# Side-chain changes in a minibinder against a Polynucleobacter MarR-type protein

Target, an HTH MarR-type domain-containing protein from Polynucleobacter: MERLAKTKQILQKSIALSAYIRFLHLIDVIDSTGGWKKLDPLEESLLNKLVLMATKQDEPILVKDLISIASIASQATLHGRVKSLERKGLINLIADQDDARKKHVYPTQLAMKRYEMLSDNFERALGSAEQAYAN

Starting design, a 65-residue minibinder: QTEAEKAFEAMKPDFEASGDDIIEKSKGDKTKLVSGLNDLKMALMEVDSEKAIEFMKEVIKKANQ

This is the structural model for those sequences.
């Protein structure tokens, strides 16, 4: 009885003090009020991957290369999510000049705003965790 | 009803006023809106995390009107 209650209290404090868990709570507000349609988990994973790839290379990223991540879903399913991201205004698909079947993927200004908000609110979550420890 | 729930209910009118003020002062600036609502959510979670989640659903609905 006392050990279980103590354990529950410790877990509740750990959750309240954890910067990462606080950040997860703040992500929901960002994605609900930031000005874009809410992402499903596959869309979020693809958009994160695209942005990470864009920081690693200067050349355009192919849809084919983005959807080659077999660990999270079939390529057909991921291709559908790429089209959904385009409809949500979070990516642009631009056909290659030489081969119209090849499409380049670019994050939009709206998508980059999302990551700016994530960054700002990650720092907010860090400050809140520091404040809770001081008290 | 726990002590956290009692504290939340007692502070609820102040939280409601804060949410309305954040929405009004953001004036369509989504960055200000998100920042303000996340400050509010963090304050609410310090009092009662389950109540904070439910309360923020209503504030988000108002913000998206």
């Amino acid at each position: 009885m006392e050990r279980l209650a103590k354990t529950k209290q410790i877990l509740q404090k750990s959750i309240a003090l954890s910067a990462y868990i606080r950040f997860l709570h703040l992500i929901d507000v960002i994605d609900s009020t930031g000005g874009w349609k809410k992402l499903d988990p596959l869309e979020e994973s693809l958009l994160n991957k695209l942005v990470l790839m864009a920081t690693k290379q200067d050349e355009p990223i192919l849809v084919k290369d983005l959807i080659s991540i077999a660990s999270i879903a079939s390529q057909a399913t991921l291709h559908g999510r790429v089209k959904s991201l385009e409809r949500k205004g979070l990516i642009n698909l631009i056909a290659d000049q030489d081969d119209a079947r090849k499409k380049h993927v670019y994050p939009t200004q709206l998508a980059m705003k999302r990551y700016e908000m994530l960054s700002d609110n990650f720092e907010r979550a860090l400050g809140s965790a520091e404040q809770a420890y001081a008290n | 009803q726990t002590e956290a729930e009692k504290a939340f209910e007692a502070m609820k009118p102040d939280f409601e006023a804060s949410g309305d003020d954040i929405i009004e002062k953001s004036k369509g600036d989504k960055t200000k809106l998100v920042s303000g609502l996340n400050d509010l959510k963090m304050a609410l979670m310090e009092v009662d995390s389950e109540k904070a989640i439910e309360f923020m659903k209503e504030v988000i609905k108002k913000a998206n009107q």

The site on the target was a helical surface running from Arg22 to Gly34 and from Glu116 to Ala125. It combined nonpolar side chains, including Leu26, Val29, Ile30 and Met117, with polar and charged ones, including His25, Asp28, Asp120, Asn121 and Arg124. The binder faced it with its second and third helices.

All structures and binding effects described here were computed, and none was measured experimentally. Each round applied changes to the binder and compared the result with the incumbent, the best design up to that point.

## The second helix

Round 1 introduced p.Lys30Gln and p.Asn38Phe, and the modelled interaction got stronger. Asn38 had hydrogen-bonded to the target's Asn121 and Leu26 backbone. Phe38 instead lay against target Arg22, His25, Leu26, Arg124 and Ala125, suggesting that this patch suited a broad nonpolar ring. Gln30 traded contact with target Gly34 for hydrogen bonds to Thr33 and packing against Met117, while binder Lys41 gained a salt bridge to target Asp28. Neither change could be credited alone, and both were carried forward.

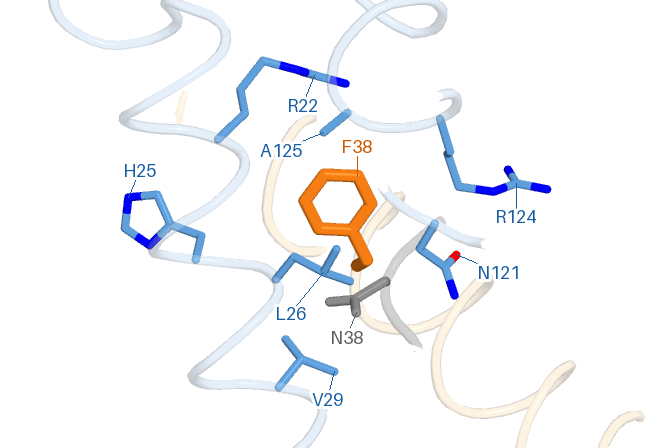
The p.Asn38Phe change near target Arg22, His25, Leu26 and Arg124, with the old side chain gray, the new one orange and target residues blue. Each close-up shows one of several predicted models, with close polar atoms joined by dashes; the text goes by what most predictions agree on, which may be fewer bonds.

In round 2, p.Ser35Asn with p.Leu37Phe gave a far poorer predicted binder. Ser35 had hydrogen-bonded to target Asn121 and rested against Arg124, while Leu37 only grazed target Val29 and Thr33. The variant could not be placed reliably, so crowding by the larger side chains remained a conjecture.

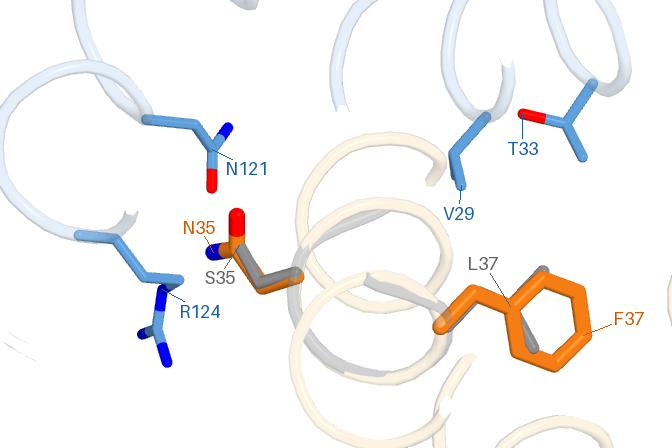
The p.Ser35Asn and p.Leu37Phe changes, overlaid on the earlier complex, near target Val29, Thr33, Asn121 and Arg124.

Round 3 combined p.Phe38Val and p.Glu46Met, and predicted affinity was much lower. Val38 reached target Val29 but lacked the ring's contacts with Arg124 and Ala125, and position 46 moved from target Leu17 to Ser14. The binder settled differently, with its Asp39 pairing with target Arg22 in place of Arg124. A smaller residue 38 may have anchored the helix less well.

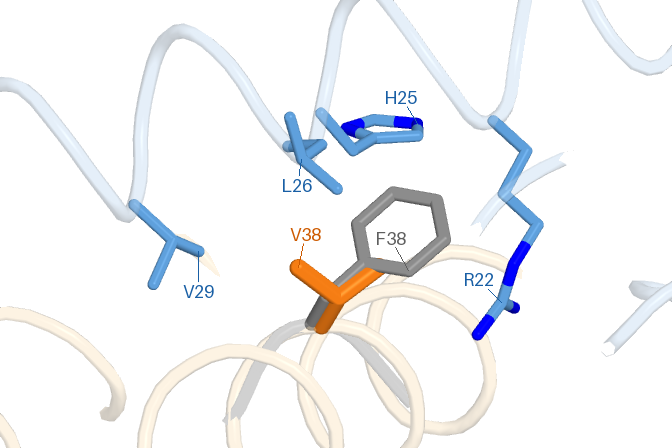
The p.Phe38Val change near target Arg22, His25, Leu26 and Val29, with the old binder overlaid on the new complex.

Round 4 made the single change p.Ser35Gly, which came out ahead in the prediction and was kept. Glycine gave up serine's hydrogen bond to target Asn121 and only brushed that residue and Arg124. The gain despite a lost bond suggested that space was tight here, and that having no side chain let the helix sit more comfortably.

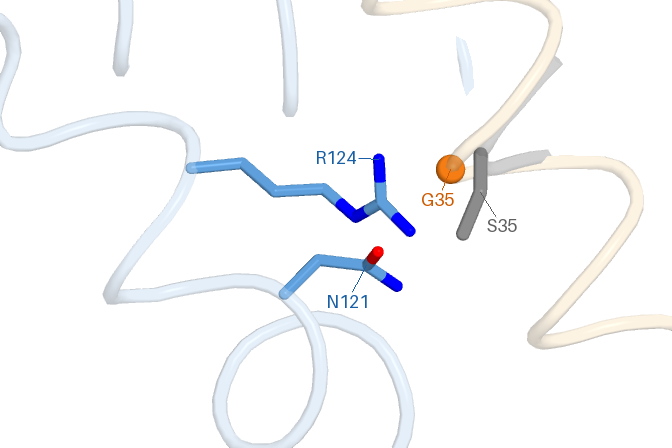
The p.Ser35Gly change beside target Asn121 and Arg124.

With p.Asp39Gln and p.Lys41Ser in round 5, the modelled interaction got much weaker. Asp39 had formed a salt bridge with target Arg124, and Lys41 had paired with target Asp28 and hydrogen-bonded to His25. No dependable arrangement emerged for the variant. Neutral replacements could not form salt bridges, which plausibly explained the result.

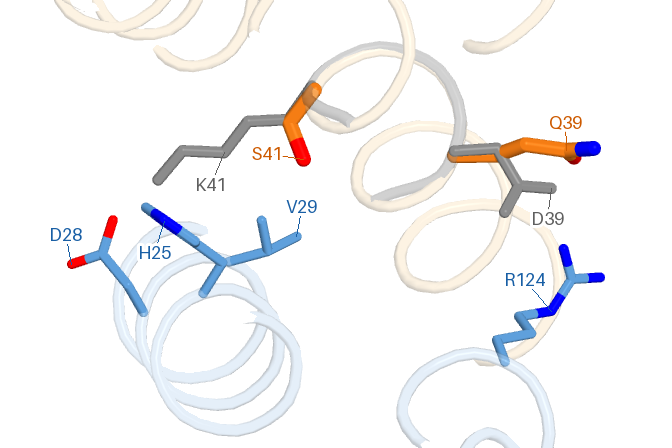
The p.Asp39Gln and p.Lys41Ser changes, overlaid on the earlier complex, near target His25, Asp28, Val29 and Arg124.

## Across the second and third helices

The round 6 variant, p.Asp39Phe with p.Asn64Glu, came out far behind in the prediction. Phe39 lost the salt bridge to target Arg124 and lay instead against Thr7, Lys8, Leu11 and Tyr133, outside the site. On the third helix, Glu64 lost asparagine's hydrogen bond to the target's Ser32 backbone. Either loss could have contributed.

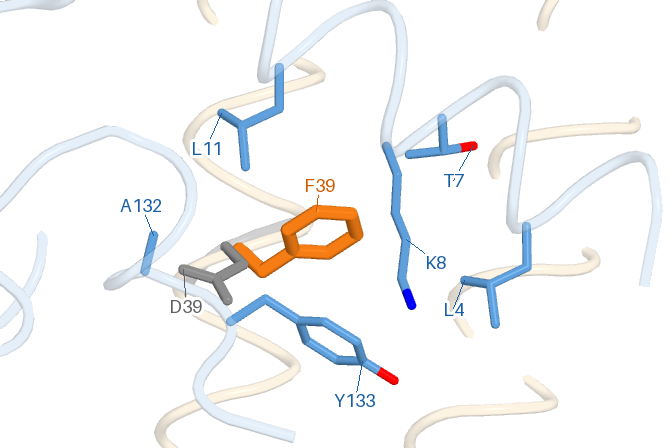
The p.Asp39Phe change near target Thr7, Lys8, Leu11 and Tyr133, with the old binder overlaid on the new complex.

Predicted affinity was also much lower in round 7, after p.Gly35Ile and p.Leu37Met. Ile35 pressed against target Arg124, while Met37, like leucine, made only marginal contact with Val29. Binder Gln30 lost a hydrogen bond to target Thr33, and binder Thr31 left target Asp120. This fitted a shortage of room at position 35, although that change was not isolated.

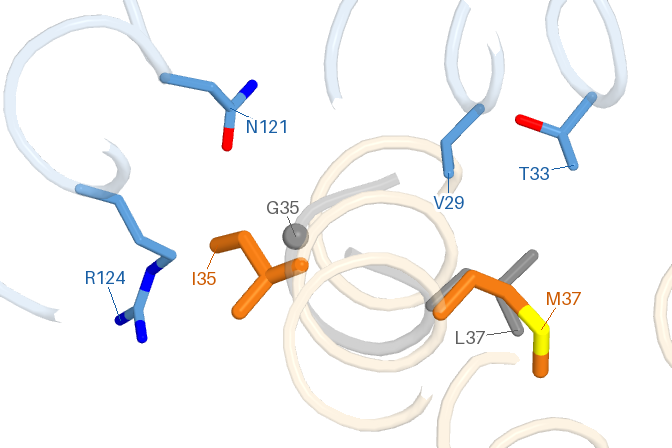
The p.Gly35Ile and p.Leu37Met changes near target Val29, Thr33, Asn121 and Arg124.

Round 8 paired p.Thr31Ile with p.Val34Leu and produced a much poorer predicted binder. Thr31 had rested against target Asp120, and Val34 against target Ile30. The variant's placement was too uncertain to read contacts from. A nonpolar group beside a carboxylate, or extra bulk at position 34, may have been responsible.

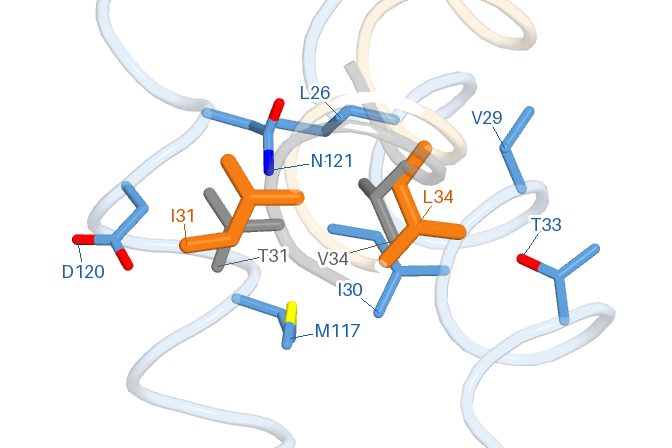
The p.Thr31Ile and p.Val34Leu changes near target Ile30, Met117, Asp120 and Asn121.

In round 9, p.Ile60Leu and p.Asn64Gly made the modelled interaction weaker. Leu60 stayed against target Ser32 but exchanged Thr33 for Val29. Gly64 had no side chain to hydrogen-bond to the target's Ser32 backbone, and glycine's flexibility may also have loosened the end of the third helix.

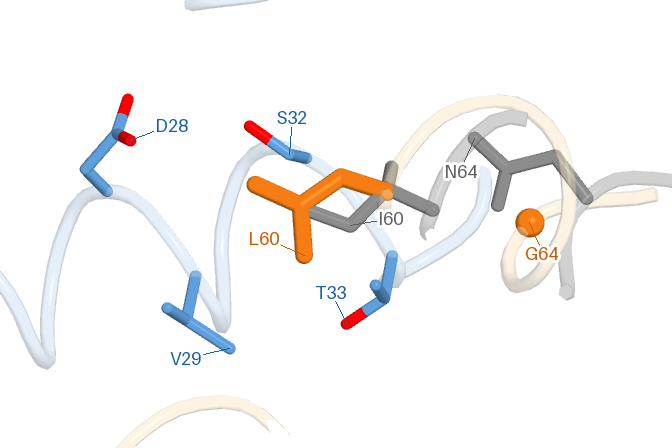
The p.Ile60Leu and p.Asn64Gly changes near target Asp28, Val29, Ser32 and Thr33.

## Opposite target His25, Asp120 and Asn121

Round 10 brought p.Phe38Tyr and p.Lys41Arg, which together came out far behind in the prediction. Tyr38 kept the ring's contacts and added a hydrogen bond to the target's Arg22 backbone, while Arg41 preserved the links to target His25 and Asp28. Binder Gln30 lost a hydrogen bond to target Thr33, but the contacts did not account for so large a drop.

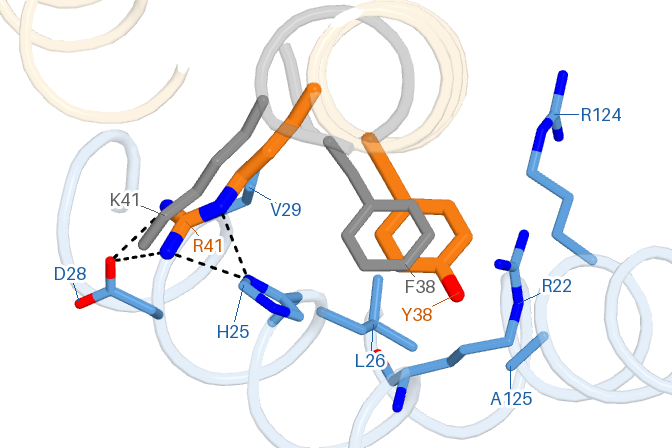
The p.Phe38Tyr and p.Lys41Arg changes near target Arg22, His25, Leu26 and Asp28.

A better predicted binder resulted from p.Thr31Ser and p.Met45Leu in round 11. Where threonine had simply rested against target Asp120, Ser31 also hydrogen-bonded to it, and its backbone bonded to target Asn121. Leu45 covered target His25 as methionine had, and binder Gln30 lost a hydrogen bond to target Thr33. The smaller serine may have fitted its polar neighbours more closely, but the pair was tested and carried forward together.

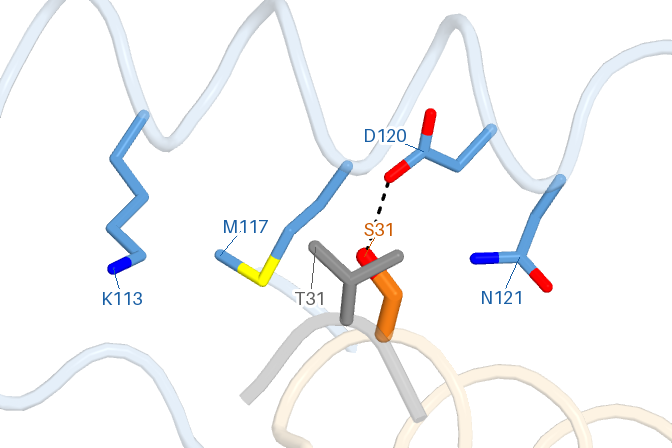
The p.Thr31Ser change near target Lys113, Met117, Asp120 and Asn121.

Round 12 tested p.Phe38Val with p.Asn64His, and the modelled interaction became much weaker. His64 retained the hydrogen bond to the target's Ser32 backbone. Val38 touched target Leu26, Val29 and Arg124 but no longer Arg22, His25 or Ala125, and binder Ser31 lost its bonds to target Asp120 and Asn121. As in round 3, valine appeared too small to replace the ring.

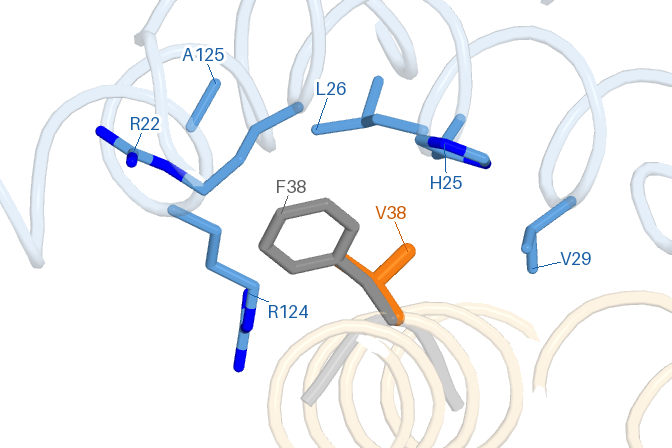
The p.Phe38Val change near target Arg22, His25, Leu26, Val29, Arg124 and Ala125.

After p.Leu45Gln alone in round 13, predicted affinity was essentially unchanged, and the incumbent stayed. Gln45 lay against target His25 as leucine had, while binder Ser31 switched its hydrogen bonds from target Asp120 and Asn121 to Arg124. Position 45 thus seemed to tolerate a polar side chain of sufficient reach.

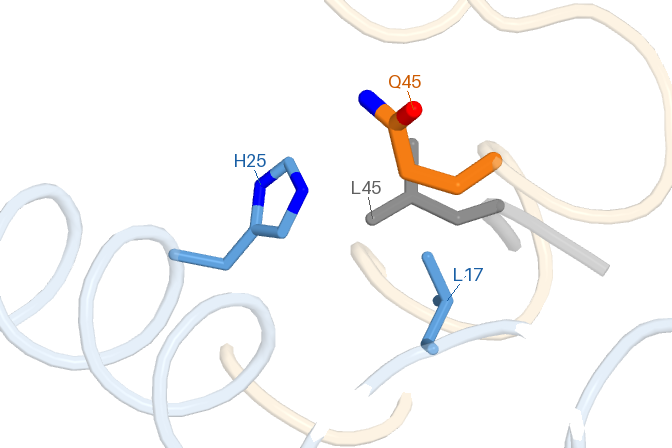
The p.Leu45Gln change beside target Leu17 and His25.

The combination of p.Ser31Asn and p.Leu45Ser in round 14 came out behind in the prediction. Asn31 hydrogen-bonded to target Asp120 and Asn121 but lacked serine's packing and backbone bond. Ser45 scarcely reached target His25. Given the result with glutamine, shortness was a likelier liability at position 45 than polarity.

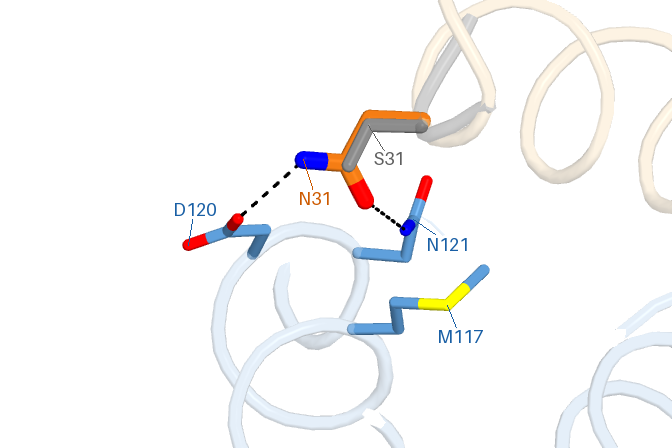
The p.Ser31Asn change near target Met117, Asp120 and Asn121, with the old binder overlaid on the new complex.

In round 15, p.Gln30Leu and p.Phe38Met left predicted affinity far lower. Leu30 kept contact with target Met117 but lost the hydrogen bond to the Thr33 backbone. Met38 held on to target Arg22, His25 and Leu26 while losing Arg124 and Ala125. A flexible nonpolar chain apparently did not span the site as the ring had.

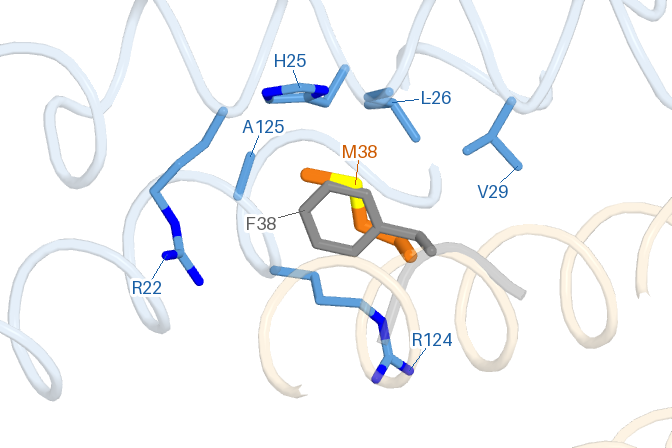
The p.Phe38Met change near target Arg22, His25, Leu26, Arg124 and Ala125.

Round 16 applied p.Phe38Tyr and p.Leu45Val, giving a poorer predicted binder. Tyr38 contacted the same target residues as phenylalanine, whereas Val45 fell almost out of reach of target His25, and binder Met42 lost contact with target Arg22. The shorter residue 45 offered one explanation, though a cost from tyrosine's hydroxyl could not be excluded.

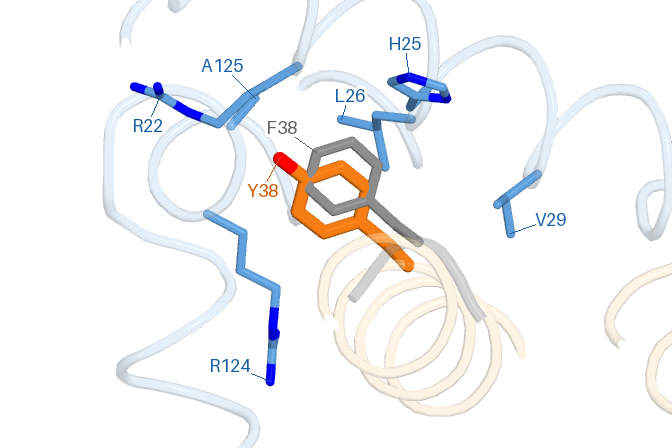
The p.Phe38Tyr change near target Arg22, His25, Leu26, Arg124 and Ala125.

## Opposite target Arg22, Ser32 and Thr33

The modelled interaction got much weaker with p.Met42Ala, the sole change in round 17. Methionine had lain against target Arg22 and His25, whereas alanine only skimmed Arg22. An added hydrogen bond from binder Ser31 to target Asn121 did not compensate, pointing to a substantial role for packing at position 42.

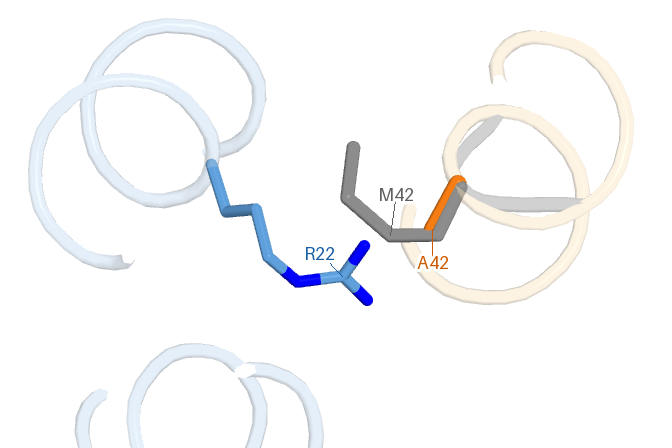
The p.Met42Ala change beside target Arg22, with the old binder overlaid on the new complex.

Round 18 joined p.Met42Leu with p.Ile60Val, and predicted affinity was lower. Leu42 kept contact with target Arg22 but not His25, while Val60 preserved isoleucine's contacts with target Ser32 and Thr33. Together with round 17, this suggested that methionine's length mattered, although valine may have shared the cost.

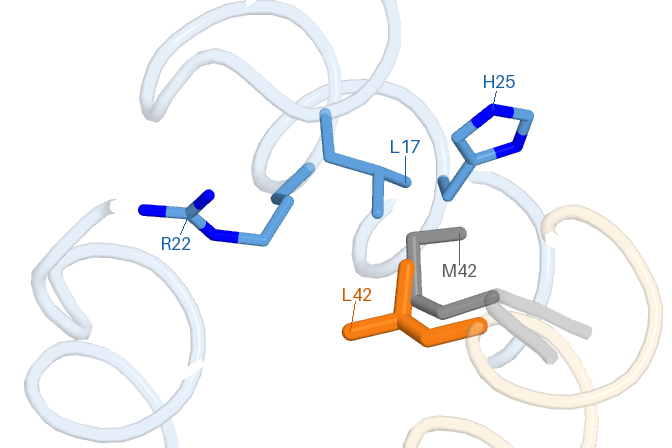
The p.Met42Leu change near target Leu17, Arg22 and His25.

In round 19, p.Gln30Met and p.Asn64Lys came out ahead in the prediction, and both were kept. Met30 packed against target Thr33, giving up glutamine's backbone hydrogen bond there and its contact with Met117. Lys64 maintained the bond to the target's Ser32 backbone. Binder Leu33 and Val34 closed in on target Thr33 as binder Ile60 left it, and Val34 also reached target Met117. Better nonpolar packing may have driven the gain, but neither change was isolated.

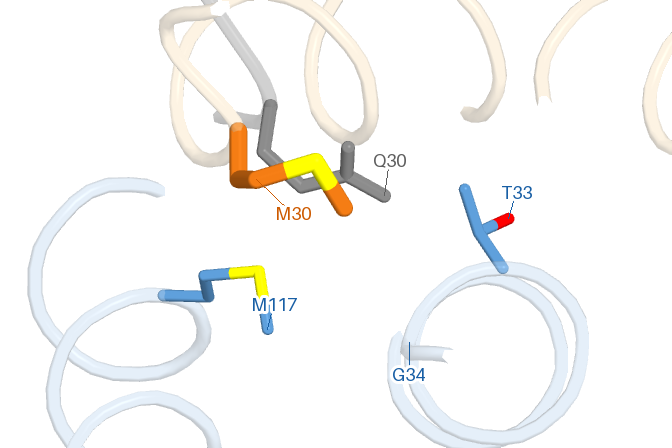
The p.Gln30Met change near target Thr33, Gly34 and Met117.

## The interface as a whole

The round 19 design was the best overall, a far better predicted binder than the start, with a confidently modelled interface. It differed from the start by p.Lys30Met, p.Thr31Ser, p.Ser35Gly, p.Asn38Phe, p.Met45Leu and p.Asn64Lys.

Final design: QTEAEKAFEAMKPDFEASGDDIIEKSKGDMSKLVGGLFDLKMALLEVDSEKAIEFMKEVIKKAKQ

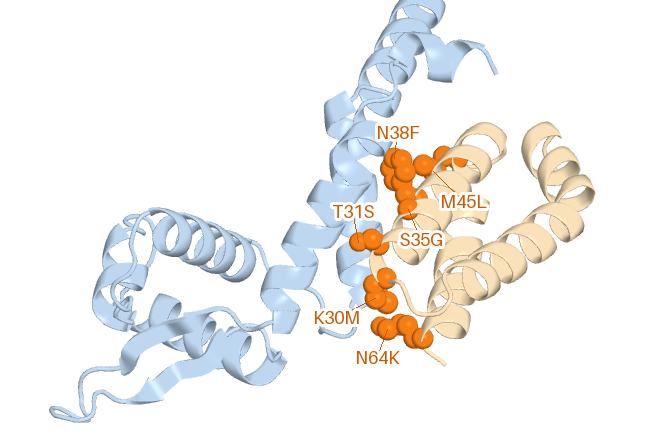
The whole final complex, with the target pale blue, the binder pale orange and side chains differing from the start as orange spheres.

The predictions favored a nonpolar center on the binder's second helix. Phe38 spanned target Arg22, His25, Leu26, Arg124 and Ala125, Met42 covered Arg22 and His25, and position 45 suited a side chain long enough to reach His25, such as leucine or glutamine. Facing target Asp120 and Asn121, they favored small residues: serine at 31 and glycine at 35.

Around this center, the preferred designs paired binder Asp39 with target Arg124 and binder Lys41 with target Asp28. Binder Met30, Leu33 and Val34 packed around target Thr33, while Ile60 and a hydrogen-bond donor at 64 met target Ser32.

The predictions argued against side-chain bulk at 35, shortening residues 42 or 45, replacing Phe38 with valine, methionine or tyrosine, and removing the charges at 39 and 41. Only the preferences for glycine over serine at 35 and methionine over alanine at 42, and the tolerance of glutamine at 45, rested on single changes; the rest were inferred from pairs.